# Antibody Fv variants against a ParE-like toxin

The target was a type II bacterial toxin-antitoxin system ParE-like toxin domain-containing protein.

Target sequence: MDLCFTPTCKRFIKKQTSPFQLAIQDEVDEVRSSPEIGESKKGDLAGYRIHKFTLRKQLYLMAYRIQEDSILFCMIGTHENFYRDLKKYLMSEV

Starting Fv, numbered sequentially along each chain: VH: EVQLVQSGAEVKKPGSSVKVSCKASGGSIDDIRFSWVRQAPGQGLEWMGVISNLFDAANYAQKFQGRVTITADESTSTAYMELSSLRSEDTAVYYCARRYYSFDSRRYGTYWGQGTLVTVSS VL: NFMLTQPHSVSESPGKTVTISCTRSSGRIRSYRLQWYQQRPGSAPTTVIYDGKKRASGVPDRFSGSIDSSSNSASLTISGLKTEDEADYYCQSRDGRKWISVFGGGTKLTVL

The two are predicted to dock like this:
Amino acid sequence: MDLCFTPTCKRFIKKQTSPFQLAIQDEVDEVRSSPEIGESKKGDLAGYRIHKFTLRKQLYLMAYRIQEDSILFCMIGTHENFYRDLKKYLMSEV
Amino acid sequence: EVQLVQSGAEVKKPGSSVKVSCKASGGSIDDIRFSWVRQAPGQGLEWMGVISNLFDAANYAQKFQGRVTITADESTSTAYMELSSLRSEDTAVYYCARRYYSFDSRRYGTYWGQGTLVTVSS
Amino acid sequence: NFMLTQPHSVSESPGKTVTISCTRSSGRIRSYRLQWYQQRPGSAPTTVIYDGKKRASGVPDRFSGSIDSSSNSASLTISGLKTEDEADYYCQSRDGRKWISVFGGGTKLTVL
């Protein structure tokens, strides 16, 4: 099972400190082992799953898609701006 | 099935540096984290640090901060640990380790290298 | 930083049950990313328990892990002891804020 990351997701990760990057990888590993753990979305976000996790009392969301031989991680962010940014990402990638 | 094969034993003088390699083979290594752990003779396991190739992230135990550098070369599937300013108390077996997920059993485990003895003596 | 304290040694007869403790000095002990390793003389360690309670691949059911919040400790329990279980056992836990790992001091299990 390959792990793939969008440029948007990579940019977010690269801005974080090393401890936070390692914590994000822990959550990526949880999705890899149990891809169904994320909430399946509908409507404009159909086909996406959202994995939520808390780090330092802050809630983070991780959007991903399950593909045939891979998992594509599309975006990571905080709840307040996450769905707005994900929808904007989808419109720009069409 | 992944194997971790480490470089051979070394004898070093105080004040010098050592660089131990750990090559992963026999499986996918795209998202590998390598941890380095040492064990002095008759002593317990001591965590030194970690690198993530996936995120270009490394972190070290406070005790080794400033003396240890952990790197990886994705093209050769090899991780490295370099320890500088060696002292006699750095005599130990140095292990690399990698967490893995078994899709067949749906369980995690850890691959460990065979260990590399580094002896620091004058 | 924190420490993990284990008994130096434990012993028990074949067929009996032994429990090895791992007490965390500061901060709350959690099952998340808490590991137990087995190491036989001259060999590299192997994982027996991960995430506090889950058995690693190939580990028999007689190995189990638990957490006791009141004593701030984790435990490895081995039932139906066999002579092959004679080894050193280490717990390991992680500080999520700094992403560092800490090993316990290790416990020598003797099967008499």

Nothing was measured; every structure and outcome here is a computed prediction.

Trial 1. After VH F55S and VL R30G, predicted affinity was far lower than for the starting design, which remained the reference. VH Phe55 in CDR-H2 had nestled among target Phe5, Ile13, Gln21, Ile24 and Gln25, a largely nonpolar patch that a small, polar serine would cover poorly. VL Arg30 had no lasting contact, so the missing ring was the likelier cause. The variant could not be placed reliably on the target.

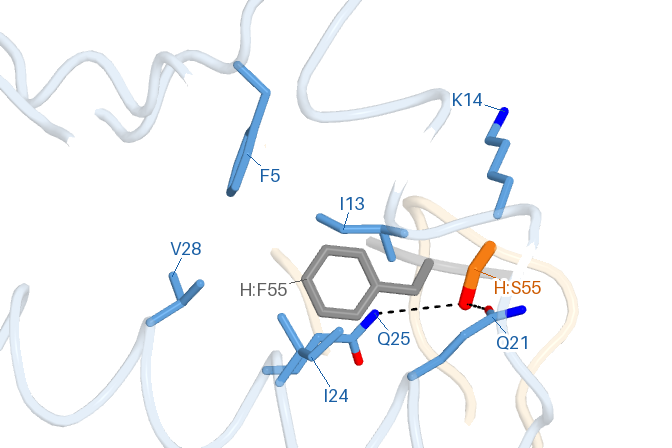
VH F55S is shown with the old side chain gray, the new one orange, and target residues including Phe5, Ile13 and Ile24 blue. These views use one predicted model apiece and draw its polar contacts as dashes; the text follows the consensus of the predictions, so the two can differ.

Trial 2. Predicted affinity for the VH D31F, VL R94N variant fell sharply, and no dependable complex emerged. VH Asp31 had formed a salt bridge with target Arg32, and VL Arg94 another with target Asp26. Neutral replacements can preserve neither charge pair, and either loss may have mattered.

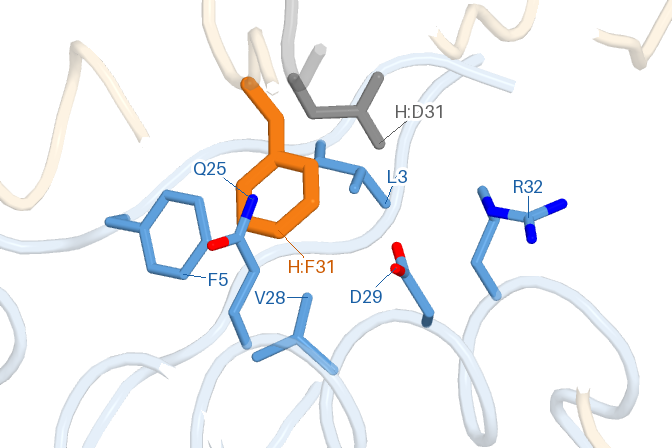
VH D31F is shown with target Leu3, Asp29 and Arg32.

Trial 3. With VH D30S and R33Y, the modelled grip was tighter than before. VH Ser30 made no steady contact but removed a negative charge near target Asp2. VH Tyr33 still lay against target Gln25, though without arginine's salt bridges to Asp26 and Asp29. Relief of repulsion may have outweighed that loss. Both changes passed into the new reference.

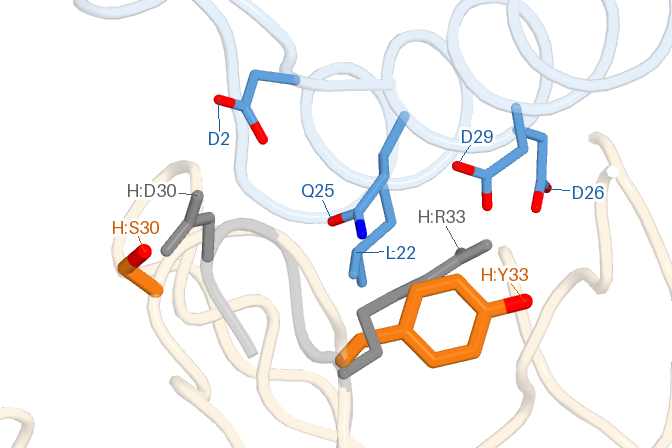
VH D30S and R33Y are shown with target Asp2, Gln25, Asp26 and Asp29.

Trial 4. With VH F55I and R106N, computed binding went down. The Fv sat differently, and neither new residue held a contact. VH Arg106 had only grazed target Ser33 and Glu36, which suggests that the main cost came at VH 55, where a branched side chain, although nonpolar, replaced a broad ring.

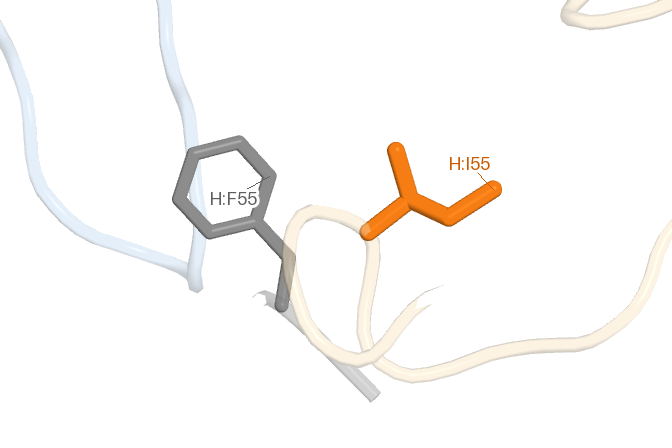
VH F55I is shown with the reference laid onto the variant's pose.

Trial 5. Set against the reference, the VH Y33H, A57H variant was predicted to bind much more weakly. VH Tyr33 had rested on target Gln25, and VH Ala57 on target Ser18 and Gln21. Histidine may have been too bulky for the alanine's space, but without a credible complex the cause stayed uncertain.

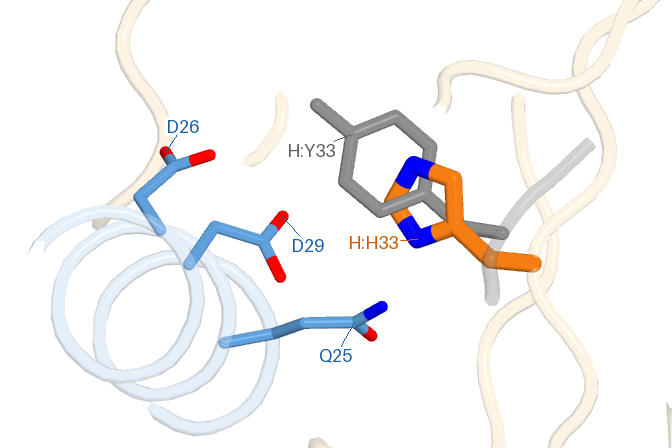
VH Y33H is overlaid on the reference pose beside target Gln25, Asp26 and Asp29.

Trial 6. Carrying VL R33L and W99I, the Fv was expected to be a far weaker binder than the reference. VL Arg33 had paired with target Asp26 and Glu30. VL Trp99 had covered target Pro19, Leu22 and Ala23 while hydrogen bonding to Asp26 and the Leu22 backbone. Aliphatic side chains offer neither charge nor hydrogen bonds, which may explain why no convincing pose appeared.

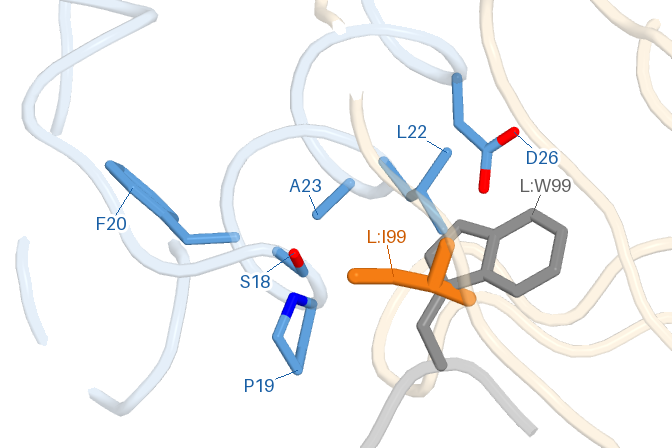
VL W99I is shown with target Pro19, Leu22, Ala23 and Asp26.

Trial 7. After VH Y33S and N59W, computed affinity was much lower, and the Fv's placement was unresolved. Serine removed the ring that had met target Gln25. VH Asn59 had only brushed target Pro19 and Leu22, and tryptophan might have crowded that edge. Either change could have been responsible.

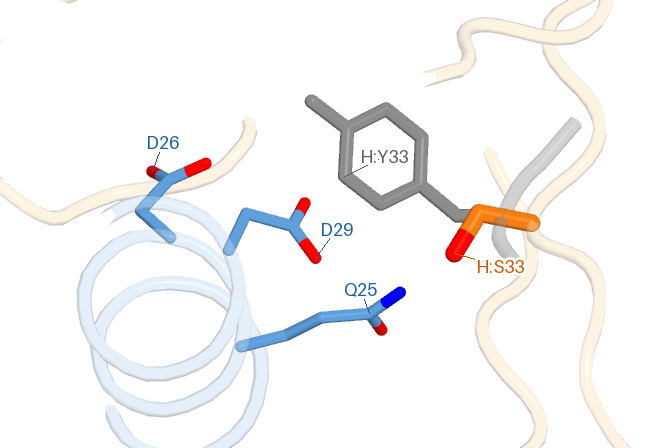
VH Y33S is overlaid on the reference pose beside target Gln25, Asp26 and Asp29.

Trial 8. Predicted affinity for the VH F55Y, F103Y variant dropped steeply, leaving no trustworthy structure. Each change added just a hydroxyl. VH Phe103 had touched target Met1, whereas VH Phe55 occupied the patch around target Phe5 and Ile24. Burying a hydroxyl there without a partner could be costly, although that change was not tested alone.

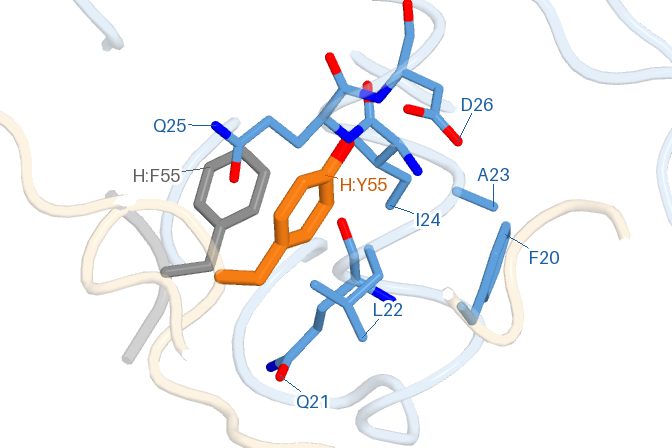
VH F55Y is overlaid on the reference pose beside target Gln21, Ile24 and Gln25.

Trial 9. With VH Y101W and VL W99R, the modelled grip was far looser, with no reliable docking. VH Tyr101 had leaned on target Ser33 and hydrogen bonded to its backbone. Tryptophan may have fitted poorly there, while arginine at VL 99 probably suited the nonpolar target Pro19, Leu22 and Ala23 badly.

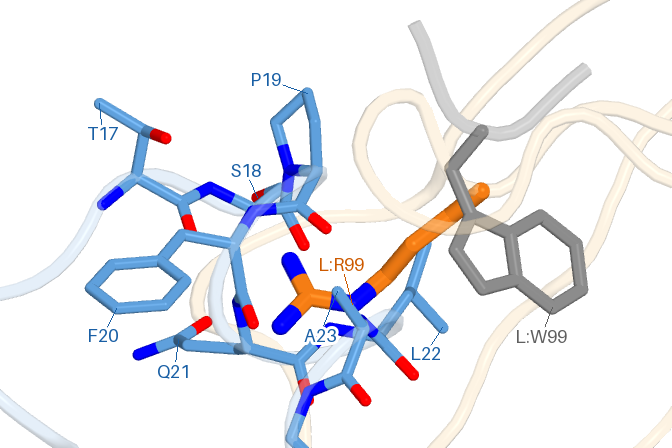
VL W99R is overlaid on the reference pose beside target Pro19, Leu22 and Ala23.

Trial 10. With VH N59W and F103V, predicted binding fell a long way, and the complex was ill defined. Valine removed the ring that had touched target Met1. Tryptophan at VH 59, near target Pro19 and Leu22, had also accompanied the large loss in trial 7, strengthening the suspicion of crowding.

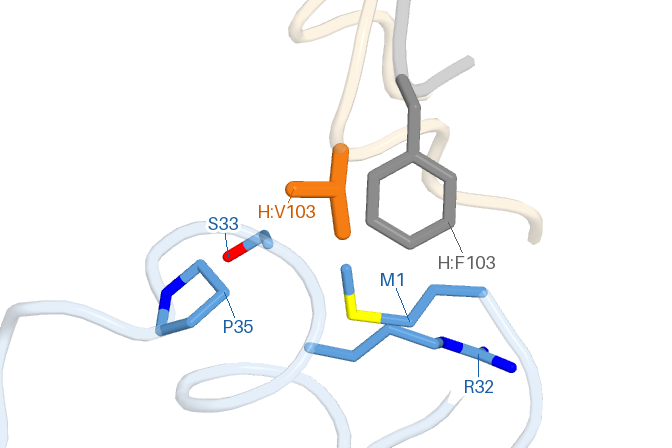
VH F103V is overlaid on the reference pose beside target Met1, Arg32 and Ser33.

Trial 11. Compared with the reference, the VH F103I, VL W99I variant was predicted to bind more weakly. VL Ile99 kept only target Leu22 from tryptophan's footprint, and VH Ile103 met target Ser70 and Ile71 instead of Met1. The Fv shifted, parting VH Phe55 from target Phe5 and VH Val50 from target Leu22. New salt bridges, from VH Asp56 and Arg99 to target Lys14 and Asp29 respectively, apparently did not compensate.

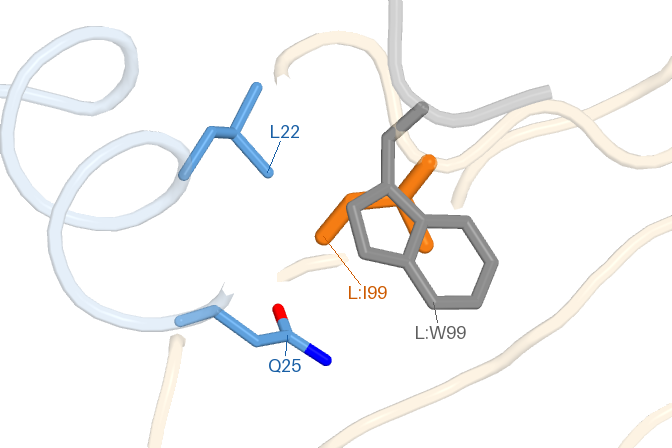
VL W99I is shown in the variant's pose with target Leu22 and Gln25.

Trial 12. Carrying VH Y101D and VL R33N, the Fv was expected to be a much weaker binder. One change put an acid where tyrosine had met target Ser33, and the other removed the arginine paired with target Asp26 and Glu30. Both made the Fv more negative opposite an acidic helix, a plausible cause, though no firm pose was available to confirm it.

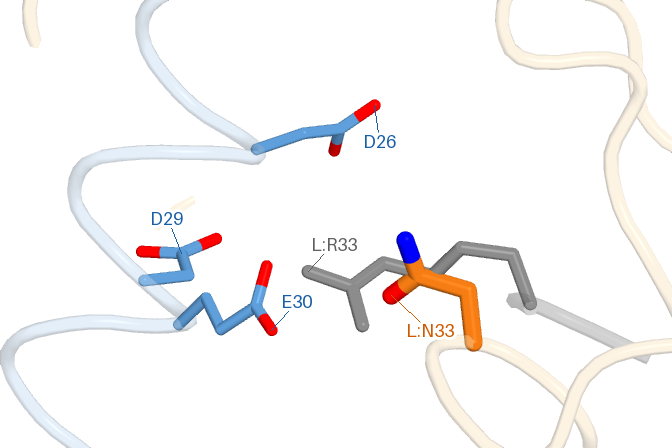
VL R33N is shown with target Asp26, Asp29 and Glu30.

Trial 13. After VH Y108K and VL W99R, predicted affinity was far lower, and the binding geometry was uncertain. VH Tyr108 had lain against target Ser33 and hydrogen bonded to the Asp29 backbone. Even near the target's acids, extra positive charge seemed a poor exchange for this ring and that of VL Trp99.

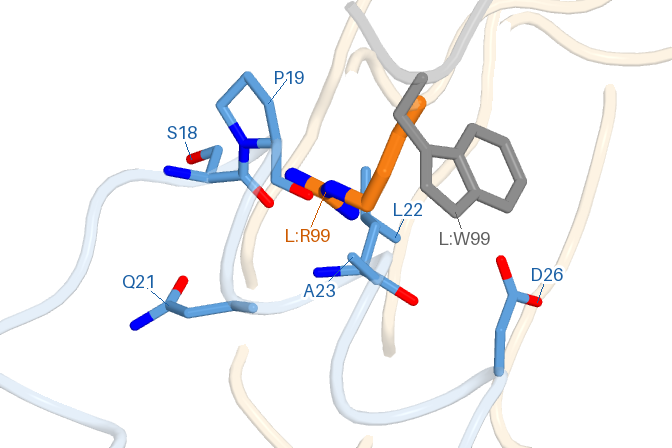
VL W99R is overlaid on the reference pose beside target Pro19, Leu22 and Asp26.

Trial 14. Predicted affinity for the VH Y101V, F103V variant stayed about the same, so the reference was kept. VH Val101 still touched target Ser33, while VH Val103 had no regular partner. Hydrogen bonds from VH 101 and 108 to the target backbone disappeared, perhaps offset by new ones from VH Tyr33 to the backbone of target Leu22 and Asp26. Tolerance of VH F103V here pointed further toward VH N59W as the problem in trial 10.

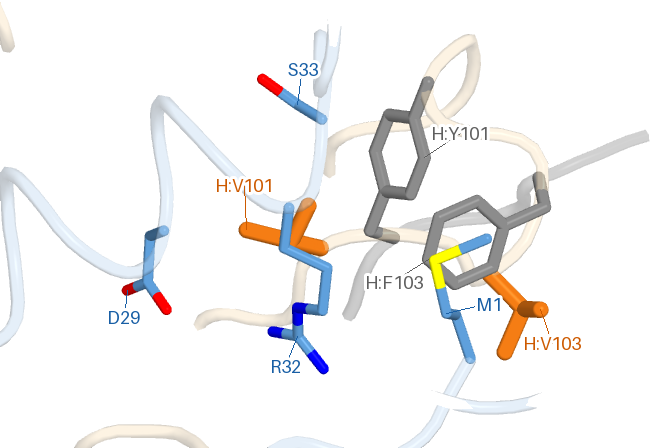
VH Y101V and F103V are shown with target Met1, Asp29, Arg32 and Ser33.

Trial 15. With VH Y33R and Y101S, the modelled grip was tighter, and this variant became the reference. Restored VH Arg33 regained its salt bridges to target Asp26 and Asp29 and hydrogen bonded to the Leu22 backbone. VH Ser101 hydrogen bonded to target Ser33, while VH Tyr108 lost its bond to the target backbone. Charge pairing plausibly helped, which would make VH D30S the useful change in trial 3, but neither trial separated its changes.

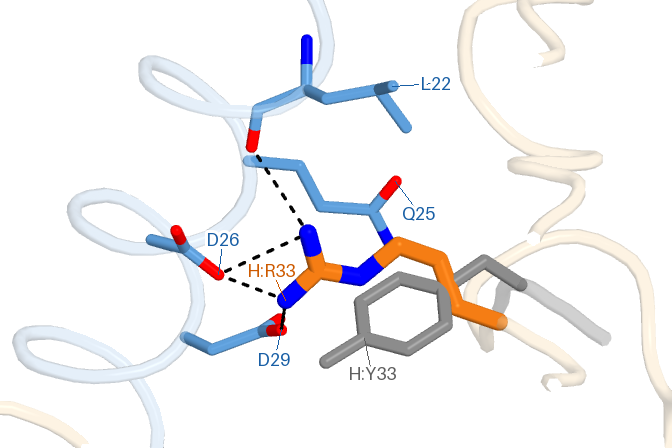
VH Y33R is shown with target Leu22, Gln25, Asp26 and Asp29.

Trial 16. With VH R99E and F103Y, computed binding rose greatly, and both changes entered the reference. VH Phe103 had most recently rested on target Pro35, whereas tyrosine lay against target Arg32 and Ser33, polar neighbours that may suit it. VH Arg99 had only skimmed target Glu30, and glutamate made no persistent contact, so direct contacts did not explain its role. Elsewhere, VH Leu54 reached target Leu3, and VH Ser101 and the VH Ala58 backbone gained hydrogen bonds to target Asp29 and Ser18 respectively. VL Tyr32 and Arg33 gave up contacts with target Glu27 and Asp26. The gain may have reflected this wider resettling.

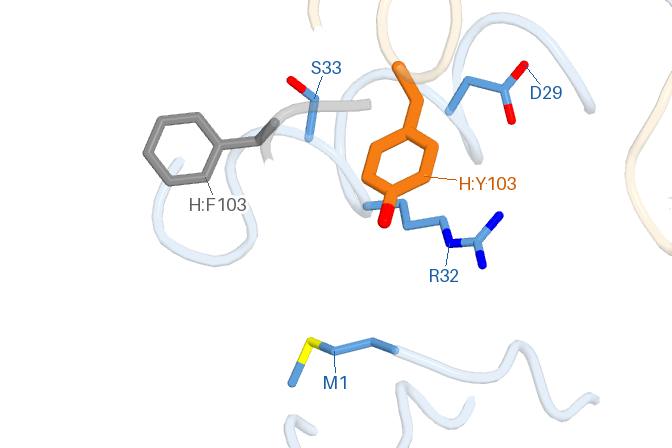
VH F103Y is shown in the variant's pose with target Met1, Asp29, Arg32 and Ser33.

Trial 17. Against the reference, the VH V50M, Y103E variant was predicted to bind far more weakly. VH Met50 still touched target Leu22, but VH Glu103 met target Met1 instead of Arg32 and Ser33. VH Ser101 and Ser102 lost their hydrogen bonds to target Asp29 and Glu30, and VH Leu54 left target Leu3, although VL Tyr32 gained contact with target Asp26. The acidic helix may have repelled the new glutamate, or the longer methionine may have disturbed the fit.

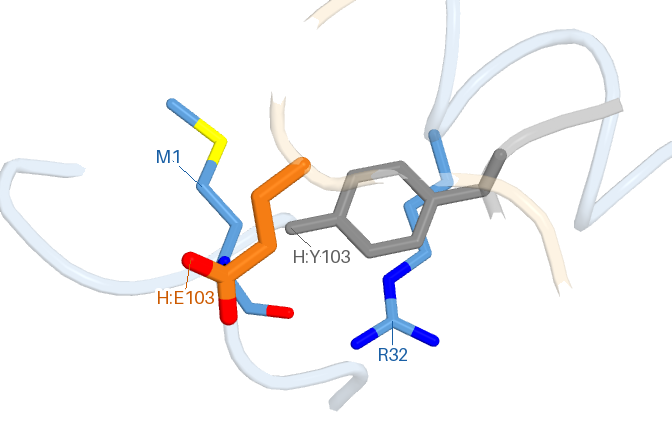
VH Y103E is shown in the variant's pose with target Met1 and Arg32.

The best design overall came from trial 16. It differed from the start by VH D30S, R99E, Y101S and F103Y, and was predicted to bind far better, with a confidently modelled interface.

Final Fv: VH: EVQLVQSGAEVKKPGSSVKVSCKASGGSISDIRFSWVRQAPGQGLEWMGVISNLFDAANYAQKFQGRVTITADESTSTAYMELSSLRSEDTAVYYCAREYSSYDSRRYGTYWGQGTLVTVSS VL: NFMLTQPHSVSESPGKTVTISCTRSSGRIRSYRLQWYQQRPGSAPTTVIYDGKKRASGVPDRFSGSIDSSSNSASLTISGLKTEDEADYYCQSRDGRKWISVFGGGTKLTVL

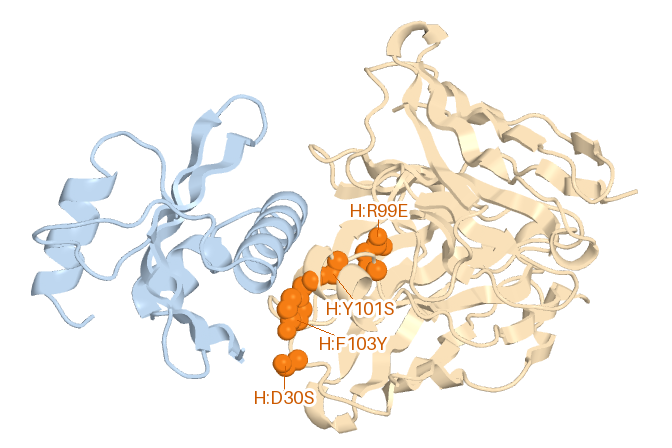
The final complex is shown with the target pale blue, the Fv pale orange, and side chains that differ from the start as orange spheres.

The predictions favored aromatic anchors on the target's nonpolar surfaces: VH Phe55 against target Phe5, Ile13 and Ile24, and VL Trp99 across target Pro19, Leu22 and Ala23, supported by VH Val50, Leu54 and Ala57. They also favored complementary charges, with arginines at VH 33, VL 33 and VL 94 facing target Asp26, Asp29 and Glu30, VH Asp31 facing target Arg32, and a neutral residue at VH 30. In CDR-H3, the preferred combination was small hydrogen-bonding serines at VH 101 and 102 with VH Tyr103 and Glu99. Because changes came in pairs, individual effects remain inferences, but the predictions argued against replacing either anchor, adding bulk at VH 57 or 59, and placing acids at VH 101 or 103.